# Fitting a nanobody to a TfoX/Sxy family protein

The surface covered by this nanobody lay across two helices of a TfoX/Sxy family protein from Larkinella. One helix offered glutamates and a serine before running into a loop with a phenylalanine and a proline. The other presented a nonpolar patch of isoleucine, leucine and alanine. All structures and effects here were computed rather than measured, with each effect resting on a score for the predicted interface.

Target sequence: MAYNEKLANRVREELASFPTLEEQTKRGGLSFRIDHKLVVHVKDDELMIRCEKEMTDELSGRPGARPYVMKGRQVMKGWLLIDPVGTSRQADLTDWLIITLAATARAKTTRKRAK

Starting nanobody: QVQLVESGGGPVEAGGSLRLSCAASGRTSDNLALAWFRQAPGKEREFLSVLLWKTDVTSIADSVKGRFTMSRDPAKITVYLQMNGLKPEDTAVYYCAAIHRTSLRGLRYPETYDDWGQGTQVTVSS

Predicted complex (target, then binder):
């Protein structure tokens, strides 16, 4: 497992009020899902979170934040990586979690995927 | 400080539906959270749902998921609890509560909330 367990525990504690919270270990990290949608992925010391696509550039200007880049170097608008500078303060972690919760709730739901 | 007024309670037959309202007034902020709790006689207050005002993000307790839904009217700082498939076990006083939160932790616990309404009685008959 290649993820910071203290960071994952902090995320878990913040999201505990969501009863459909699910955790899934994946090669290289820990995924948190609510209603089967990815809300947070924790890998190494970083979070990957969802945001509104039009907010990607603005949010990337915050301390510790940068856009997620796929293999092949394509920027994935609507996804951010947050390093320890961006999560060290509890208030900052909470703000990122609210951002990803809101973006996840507003994301168009494909009909329930059976996996 | 937020002032809260619940309404919409009353008697209802089992299997029926009821919609509760909670009108909020006073200071609002980006951190406002509004919640529904209920308390049956002799029981502790039970968490039902919470709504994060700015984002309309909601969470609902497993015990009522599928039957109860929380929503809001942003024009007048009002939240609703739609209750369907009511059972005699749902008989309780229903409370609205509010806090200007500093985290997402503890939103299921009554002790977290600073402001409370007076409650509205829901009575479900067999």
């Amino acid at each position: 497992m290649a993820y910071n367990e203290k960071l994952a525990n902090r995320v878990r504690e913040e999201l505990a009020s969501f009863p459909t919270l699910e955790e899934q270990t994946k090669r290289g990290g820990l995924s948190f899902r609510i209603d089967h949608k990815l809300v947070v992925h924790v890998k190494d010391d970083e979070l990957m979170i969802r945001c509104e696509k039009e907010m990607t550039d603005e949010l990337s200007g915050r301390p510790g934040a940068r856009p997620y880049v796929m293999k092949g170097r394509q920027v994935m608008k609507g996804w951010l990586l947050i390093d320890p500078v961006g999560t060290s303060r509890q208030a900052d972690l909470t703000d990122w979690l609210i951002i990803t919760l809101a973006a996840t709730a507003r994301a168009k739901t494909t009909r329930k995927r059976a996996k | 400080q937020v002032q809260l007024v619940e309404s919409g309670g009353g008697p209802v037959e089992a299997g029926g539906s009821l919609r509760l309202s909670c009108a909020a007034s006073g200071r609002t902020s980006d951190n406002l959270a509004l919640a529904w709790f209920r308390q049956a006689p002799g029981k502790e207050r039970e968490f039902l749902s919470v709504l994060l005002w700015k984002t309309d993000v909601t969470s609902i307790a497993d015990s009522v998921k599928g039957r109860f839904t929380m929503s809001r009217d942003p024009a007048k700082i009002t939240v609703y609890l739609q209750m369907n498939g009511l059972k005699p076990e749902d008989t309780a006083v229903y409370y609205c509560a509010a806090i200007h939160r500093t985290s997402l932790r503890g939103l299921r616990y009554p002790e977290t909330y600073d402001d409370w309404g007076q409650g509205t009685q829901v009575t479900v008959s067999s």

Residues are numbered sequentially along each chain, without an antibody numbering scheme. Each round applied substitutions to the working design, the best sequence up to that point, and was compared with it.

## The CDR loops against the two helices

Round 1 combined T55P, T102S and R105A, and scored about level with the starting design. In the binding loop CDR2, Thr55 had rested against target Ala102, and proline's nonpolar ring reached target Ile98 as well. In CDR3, position 102 only grazed target Thr94, whether as threonine or serine. Binder Arg105 had lain against target Glu13 and Glu14, forming a salt bridge with the latter, whereas alanine hardly reached them. A gain and a loss may have cancelled, or neither may have mattered much. The starting sequence remained the working design.

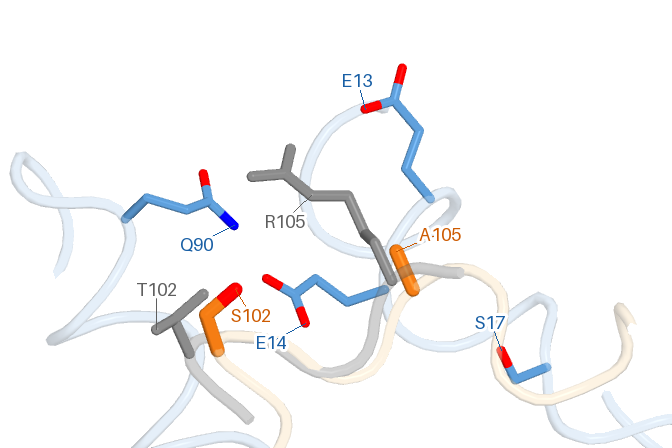
R105A and T102S are shown with old side chains in gray, new ones in orange, and target Glu13, Glu14, Ser17 and Gln90 in blue. Throughout, dashed lines are the polar contacts of just the one model drawn; the text counts only contacts that most of the models share.

Round 2 tried R101D and L104V, with a strongly negative predicted effect. Binder Arg101 and Leu104 had both leaned on target Ile98, and Leu104 also met target Glu14 through packing and a backbone hydrogen bond. The variant could not be placed reliably, so its contacts were unknown. Both replacements were shorter and may have left the isoleucine poorly covered.

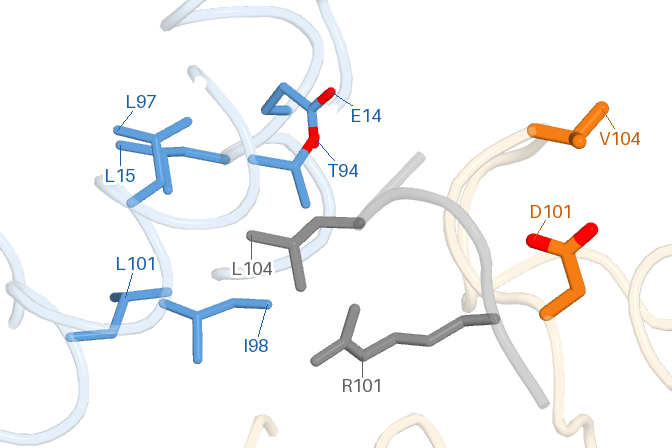
L104V and R101D are overlaid on the earlier pose near target Glu14 and Ile98.

In round 3, T55P and R105A left the score essentially unchanged and were not kept. Binder Pro55 again added contact with target Ile98, while Ala105 gave up the salt bridge to target Glu14. The resemblance to round 1 suggested that T102S had made little difference there.

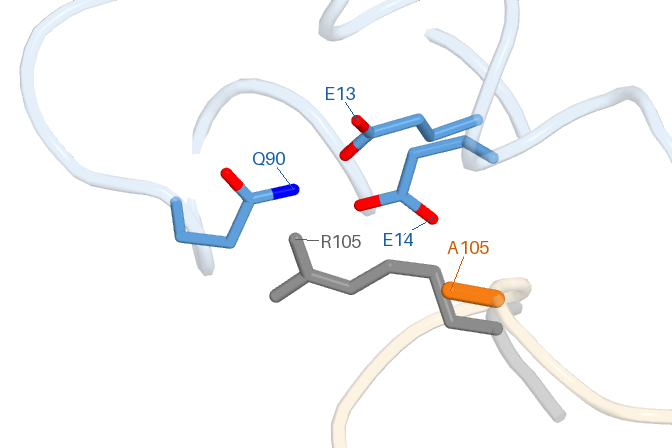
R105A appears beside target Glu13, Glu14 and Gln90.

Round 4, L104M with L107V, was predicted to destabilize the complex greatly. Binder Leu104 had spanned target Glu14 and Ile98, while Leu107 only brushed target Ser17. No dependable pose emerged. Flexible, unbranched methionine may have filled the space between the helices less well than leucine, though the valine could also have been responsible.

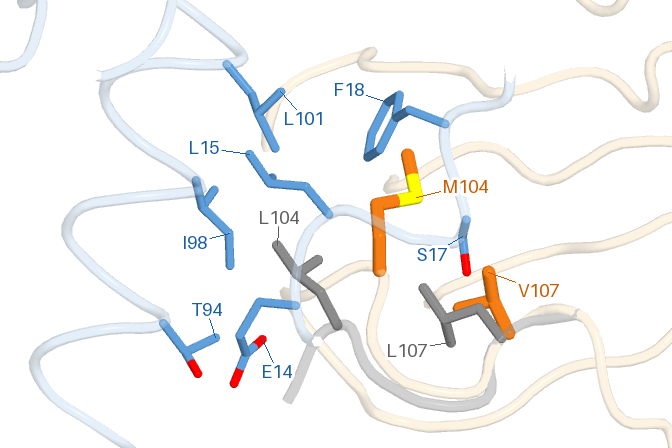
L104M and L107V are set on the earlier pose by target Glu14, Ser17 and Ile98.

## CDR2 and CDR3 around target Ser17 and Phe18

Round 5 introduced S59Y, S103R and L107P, and scored far below the working design. Binder Ser59 had hydrogen-bonded to the backbone of target Ser17 and nestled against Phe18. Binder Ser103 had only skimmed target Glu14 and Thr94, and Leu107 was similarly peripheral. The new arrangement was uncertain, but tyrosine or arginine may have crowded a site suited to serine, and proline could have bent CDR3.

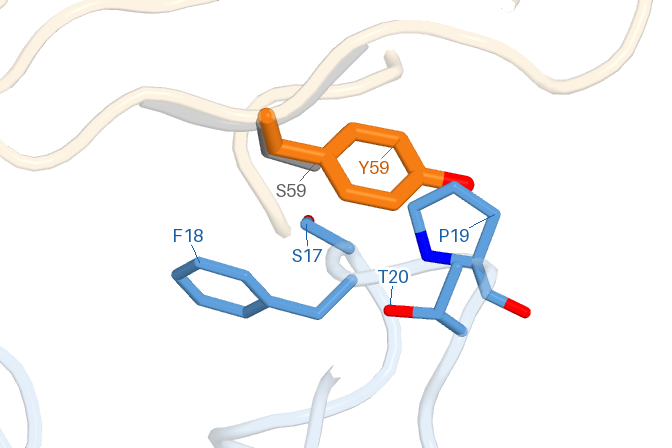
S59Y is overlaid on the earlier pose beside target Ser17, Phe18 and Pro19.

V57I, R101L and T102P, in round 6, were expected to hurt badly. Binder Val57 had sat in a hydrophobic cluster with target Phe18, Leu101 and Ala102, where even isoleucine's extra carbon might have been too much. The other substitutions replaced the arginine on target Ile98 and stiffened the adjacent backbone. Without a trustworthy pose, these remained possibilities.

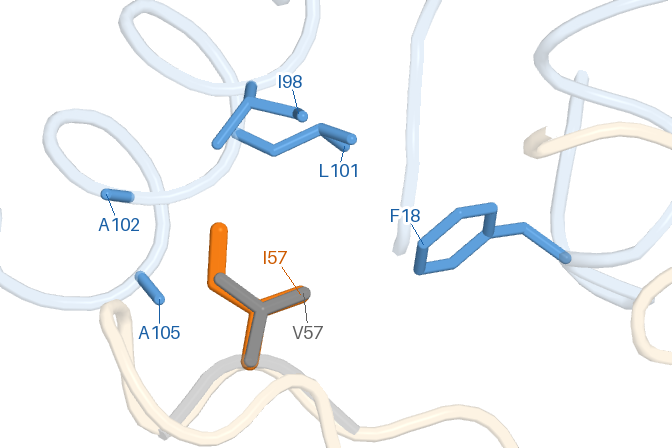
V57I is placed on the earlier pose among target Phe18, Ile98, Leu101 and Ala102.

## Along the acidic helix and its loop

Round 7 paired R105A with R108F and was far inferior by the score. Binder Arg105 had bridged to target Glu14, and Arg108 had rested on target Ser17. The variant found no convincing position. Because R105A had been tolerated alongside T55P, the rigid phenylalanine was the likelier cause, although removing both positive charges near an acidic helix may also have mattered.

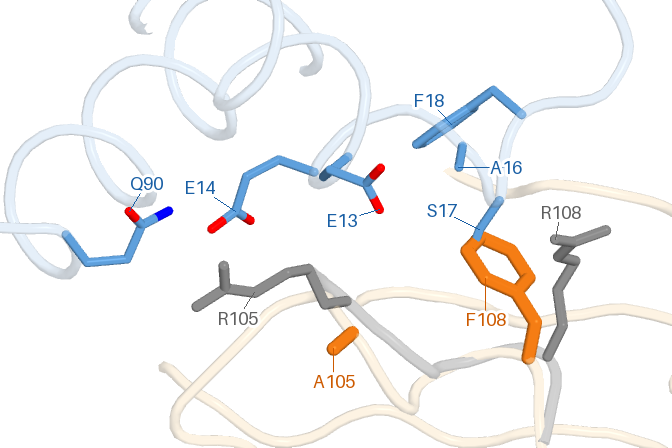
R105A and R108F are drawn on the earlier pose with target Glu13, Glu14, Ala16 and Ser17.

For round 8, T58Y and R105Y, the predicted effect was sharply negative. Binder Thr58 had made only glancing contact with target Phe18, and tyrosine at 105 could not reproduce arginine's charge pairing with target Glu14. Either ring might have been hard to accommodate, but the modelled complex was too uncertain to tell.

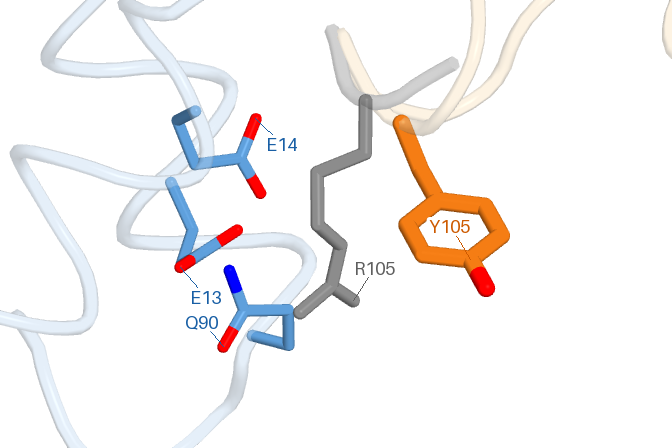
R105Y is superimposed on the earlier pose near target Glu13 and Glu14.

Round 9 brought S59N, S103D and L107Y, which scored far lower than the working design. No reliable contacts could be read from it. Asparagine, though polar, may not have fitted where binder Ser59 met the backbone of target Ser17. Aspartate at 103 could have been repelled by target Glu14, and tyrosine added bulk at the lightly engaged position 107.

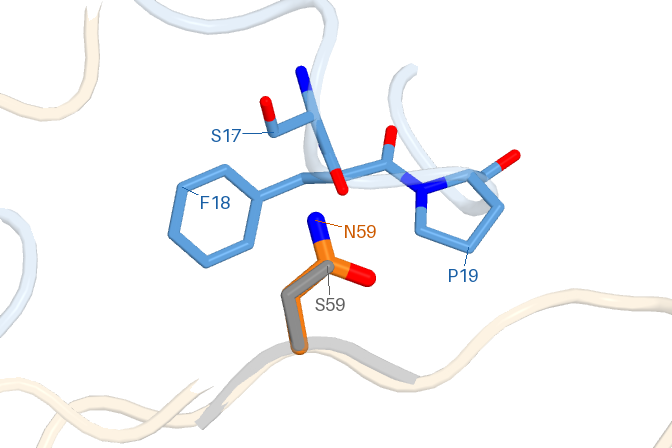
S59N is set on the earlier pose beside target Ser17, Phe18 and Pro19.

Round 10 used T58V and R105Y, and was predicted to be strongly destabilizing. Valine is about the size of threonine, yet the pose was again unresolved, so bulk near target Phe18 could not explain both this result and round 8. The shared tyrosine in place of the salt-bridging arginine was one suspect, but both variants also lost the hydroxyl of binder Thr58.

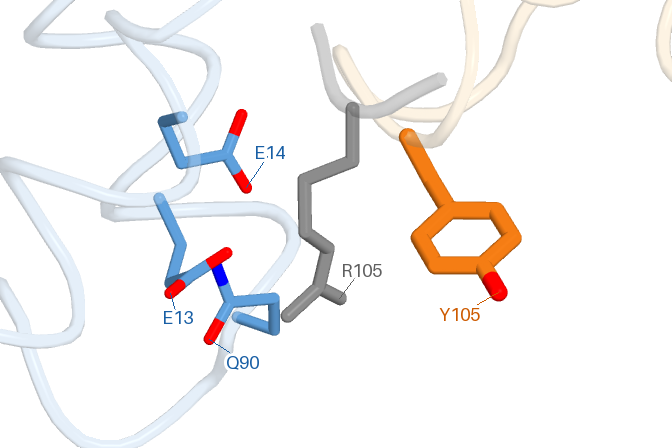
R105Y is shown on the earlier pose with target Glu13, Glu14 and Gln90.

S59D, R101N and S103Y made round 11 much inferior by the score. The nanobody had no well-defined placement. A charged aspartate could not donate a hydrogen bond to the backbone of target Ser17, as binder Ser59 may have done. Asparagine offered target Ile98 less surface than arginine had, and position 103 grew considerably.

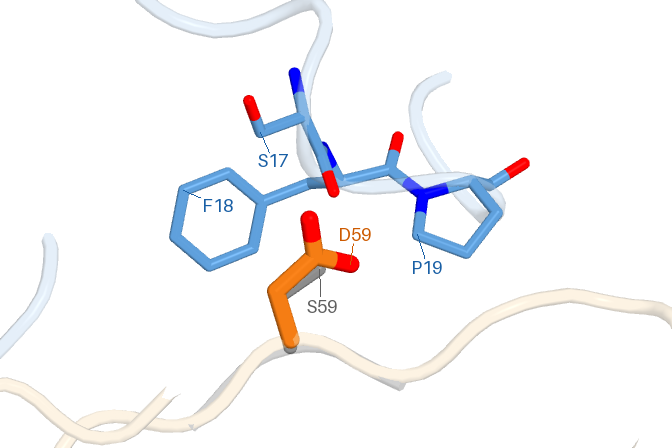
S59D is overlaid on the earlier pose next to target Ser17, Phe18 and Pro19.

Round 12, with R101Y, S103N and R105P, was expected to hurt severely. It altered the contact with target Ile98, changed a serine near target Thr94 and removed the salt bridge to target Glu14, leaving no credible pose. Proline restricts the backbone far more than alanine and may have distorted CDR3, though its effect was not isolated.

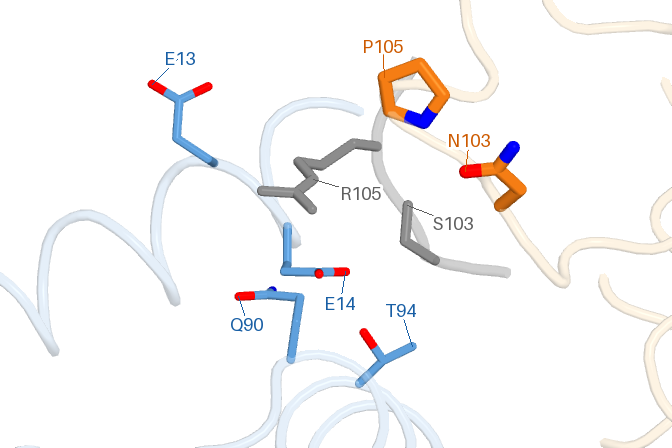
R105P and S103N are laid on the earlier pose near target Glu13, Glu14 and Thr94.

## CDR1 and the contact loops

Round 13 combined A33V, T55P and R105A, and scored far above the working design, which it replaced. Binder Pro55 again touched target Ile98 and Ala102, and Ala105 only skimmed the glutamates. Elsewhere, binder Arg108 gained a hydrogen bond to the backbone of target Ala16 and contact with Pro19. Binder Val57 lost its contact with target Phe18, and binder Ser59 its hydrogen bond to target Ser17.

Only A33V separated this variant from round 3, so it earned the credit in this background. Yet neither alanine nor valine at this CDR1 position made steady contact with the target. The larger side chain may have acted indirectly, supporting the binding loops from within the nanobody.

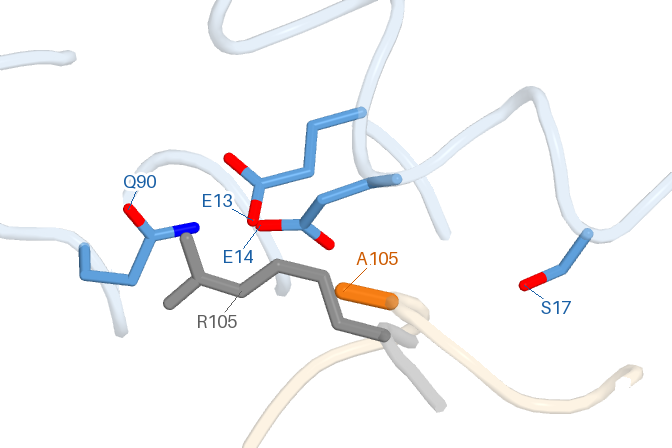
R105A is shown with target Glu13, Glu14, Ser17 and Gln90.

Round 14 applied R101T and A105K to the new working design, and the predicted effect was strongly negative. Binder Lys105 reached both target glutamates and formed a salt bridge with Glu13, but binder Thr101 lost arginine's hold on target Ile98. That packing may have been worth more than the new charge pair, or the lysine may have carried a cost of its own.

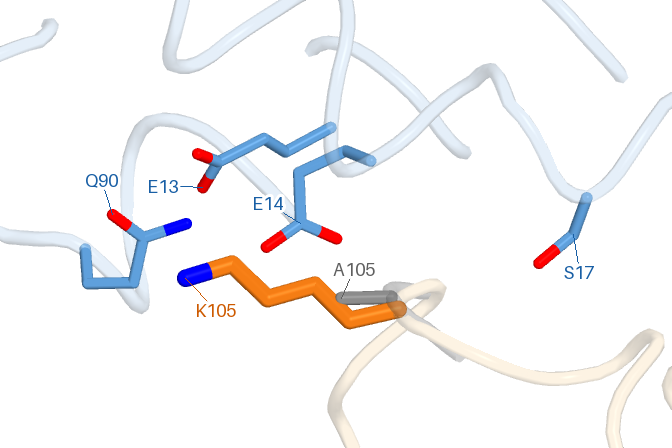
A105K appears alongside target Glu13, Glu14 and Ser17.

In round 15, V33A, I99V and R108F were predicted to destabilize the complex severely. Binder positions 33 and 99 had no lasting target contacts, whereas Arg108 had engaged target Ala16, Ser17 and Pro19. The variant's pose was undetermined. Undoing A33V probably contributed, and a phenylalanine side chain could not offer arginine's hydrogen bonding.

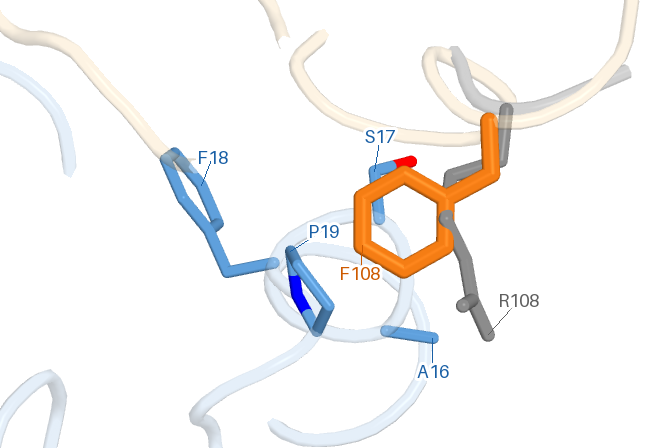
R108F is drawn with target Ala16, Ser17, Phe18 and Pro19.

## From the nonpolar patch to target Ser17

Round 16 made P55A and S59G, which were expected to help and entered the working design. Both reduced direct contact. Binder Ala55 only brushed target Ile98, Ala102 and Arg106, and binder Gly59 scarcely met target Phe18, where serine had packed. However, binder Val57 regained its contact with that phenylalanine. Smaller, less constrained neighbours may have let it settle into the hydrophobic patch, though neither substitution was tested alone.

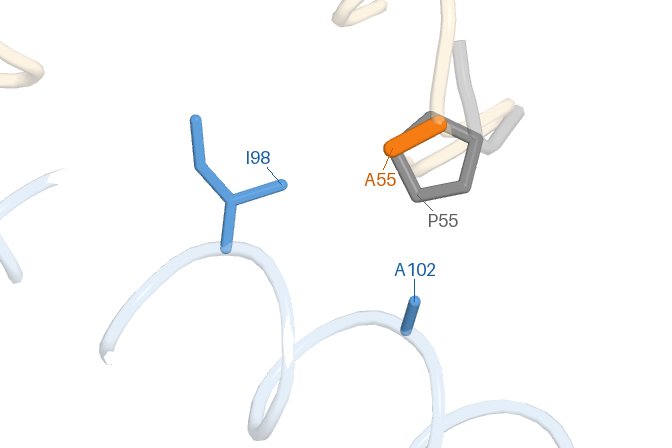
P55A is shown facing target Ile98 and Ala102.

Round 17, comprising L104K, A105P and R108K, scored far below that design. Binder Leu104 had packed against target Glu14 and Ile98, with backbone hydrogen bonds to Glu14 and Ser17. Binder Ala105 had touched target Glu13, and Arg108 had covered target Ser17 and Pro19. No reliable pose remained. Plausibly, lysine put a charge against the nonpolar isoleucine, or proline disturbed the hydrogen-bonding backbone. Lysine at 108 kept the charge but lacked arginine's broad, flat tip.

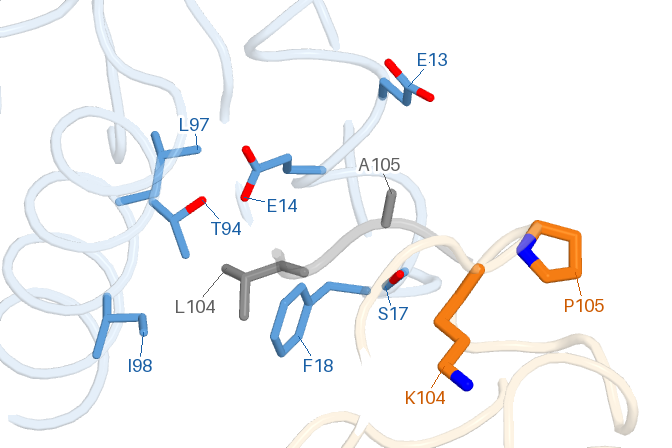
L104K and A105P are overlaid on the earlier pose near target Glu13, Glu14, Ser17 and Ile98.

## The interface as a whole

The best design came from round 16 and scored far above the start. It carried A33V, T55A, S59G and R105A, and its interface was predicted with confidence.

Final nanobody: QVQLVESGGGPVEAGGSLRLSCAASGRTSDNLVLAWFRQAPGKEREFLSVLLWKADVTGIADSVKGRFTMSRDPAKITVYLQMNGLKPEDTAVYYCAAIHRTSLAGLRYPETYDDWGQGTQVTVSS

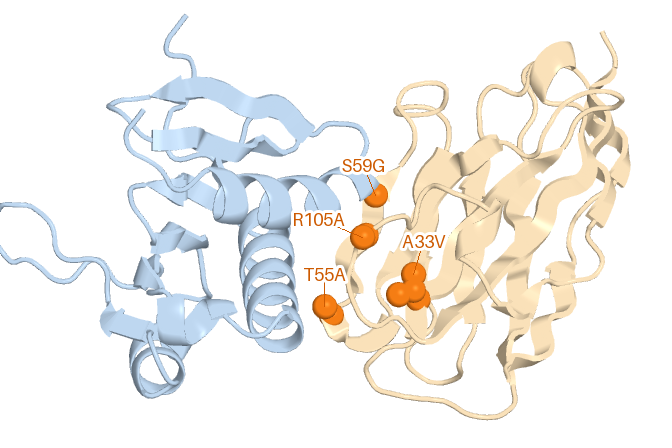
The final complex shows the target in pale blue and the binder in pale orange, with side chains that differ from the start as orange spheres.

The predictions favored a binder that covered the target's nonpolar surface with well-fitted hydrophobic side chains: Val57 on target Phe18, Leu101 and Ala102, Leu104 on target Ile98, and framework Phe47 on target Pro19. Much of the polar recognition came from the CDR3 backbone, with Leu104 hydrogen-bonding to target Glu14, and Leu104, Gly106 and Leu107 to target Ser17. Framework Lys65 added a salt bridge to target Asp35.

Around those contacts, the predictions favored valine at binder position 33, small residues at 55, 59 and 105, and the original arginines at 101 and 108. A salt bridge from position 105 was dispensable. They disfavored variants that replaced binder Arg101, Leu104, Leu107 or Arg108, enlarged Ser59 or Ser103, or put proline into CDR3. Those substitutions always came with others, so each is a warning rather than a rule.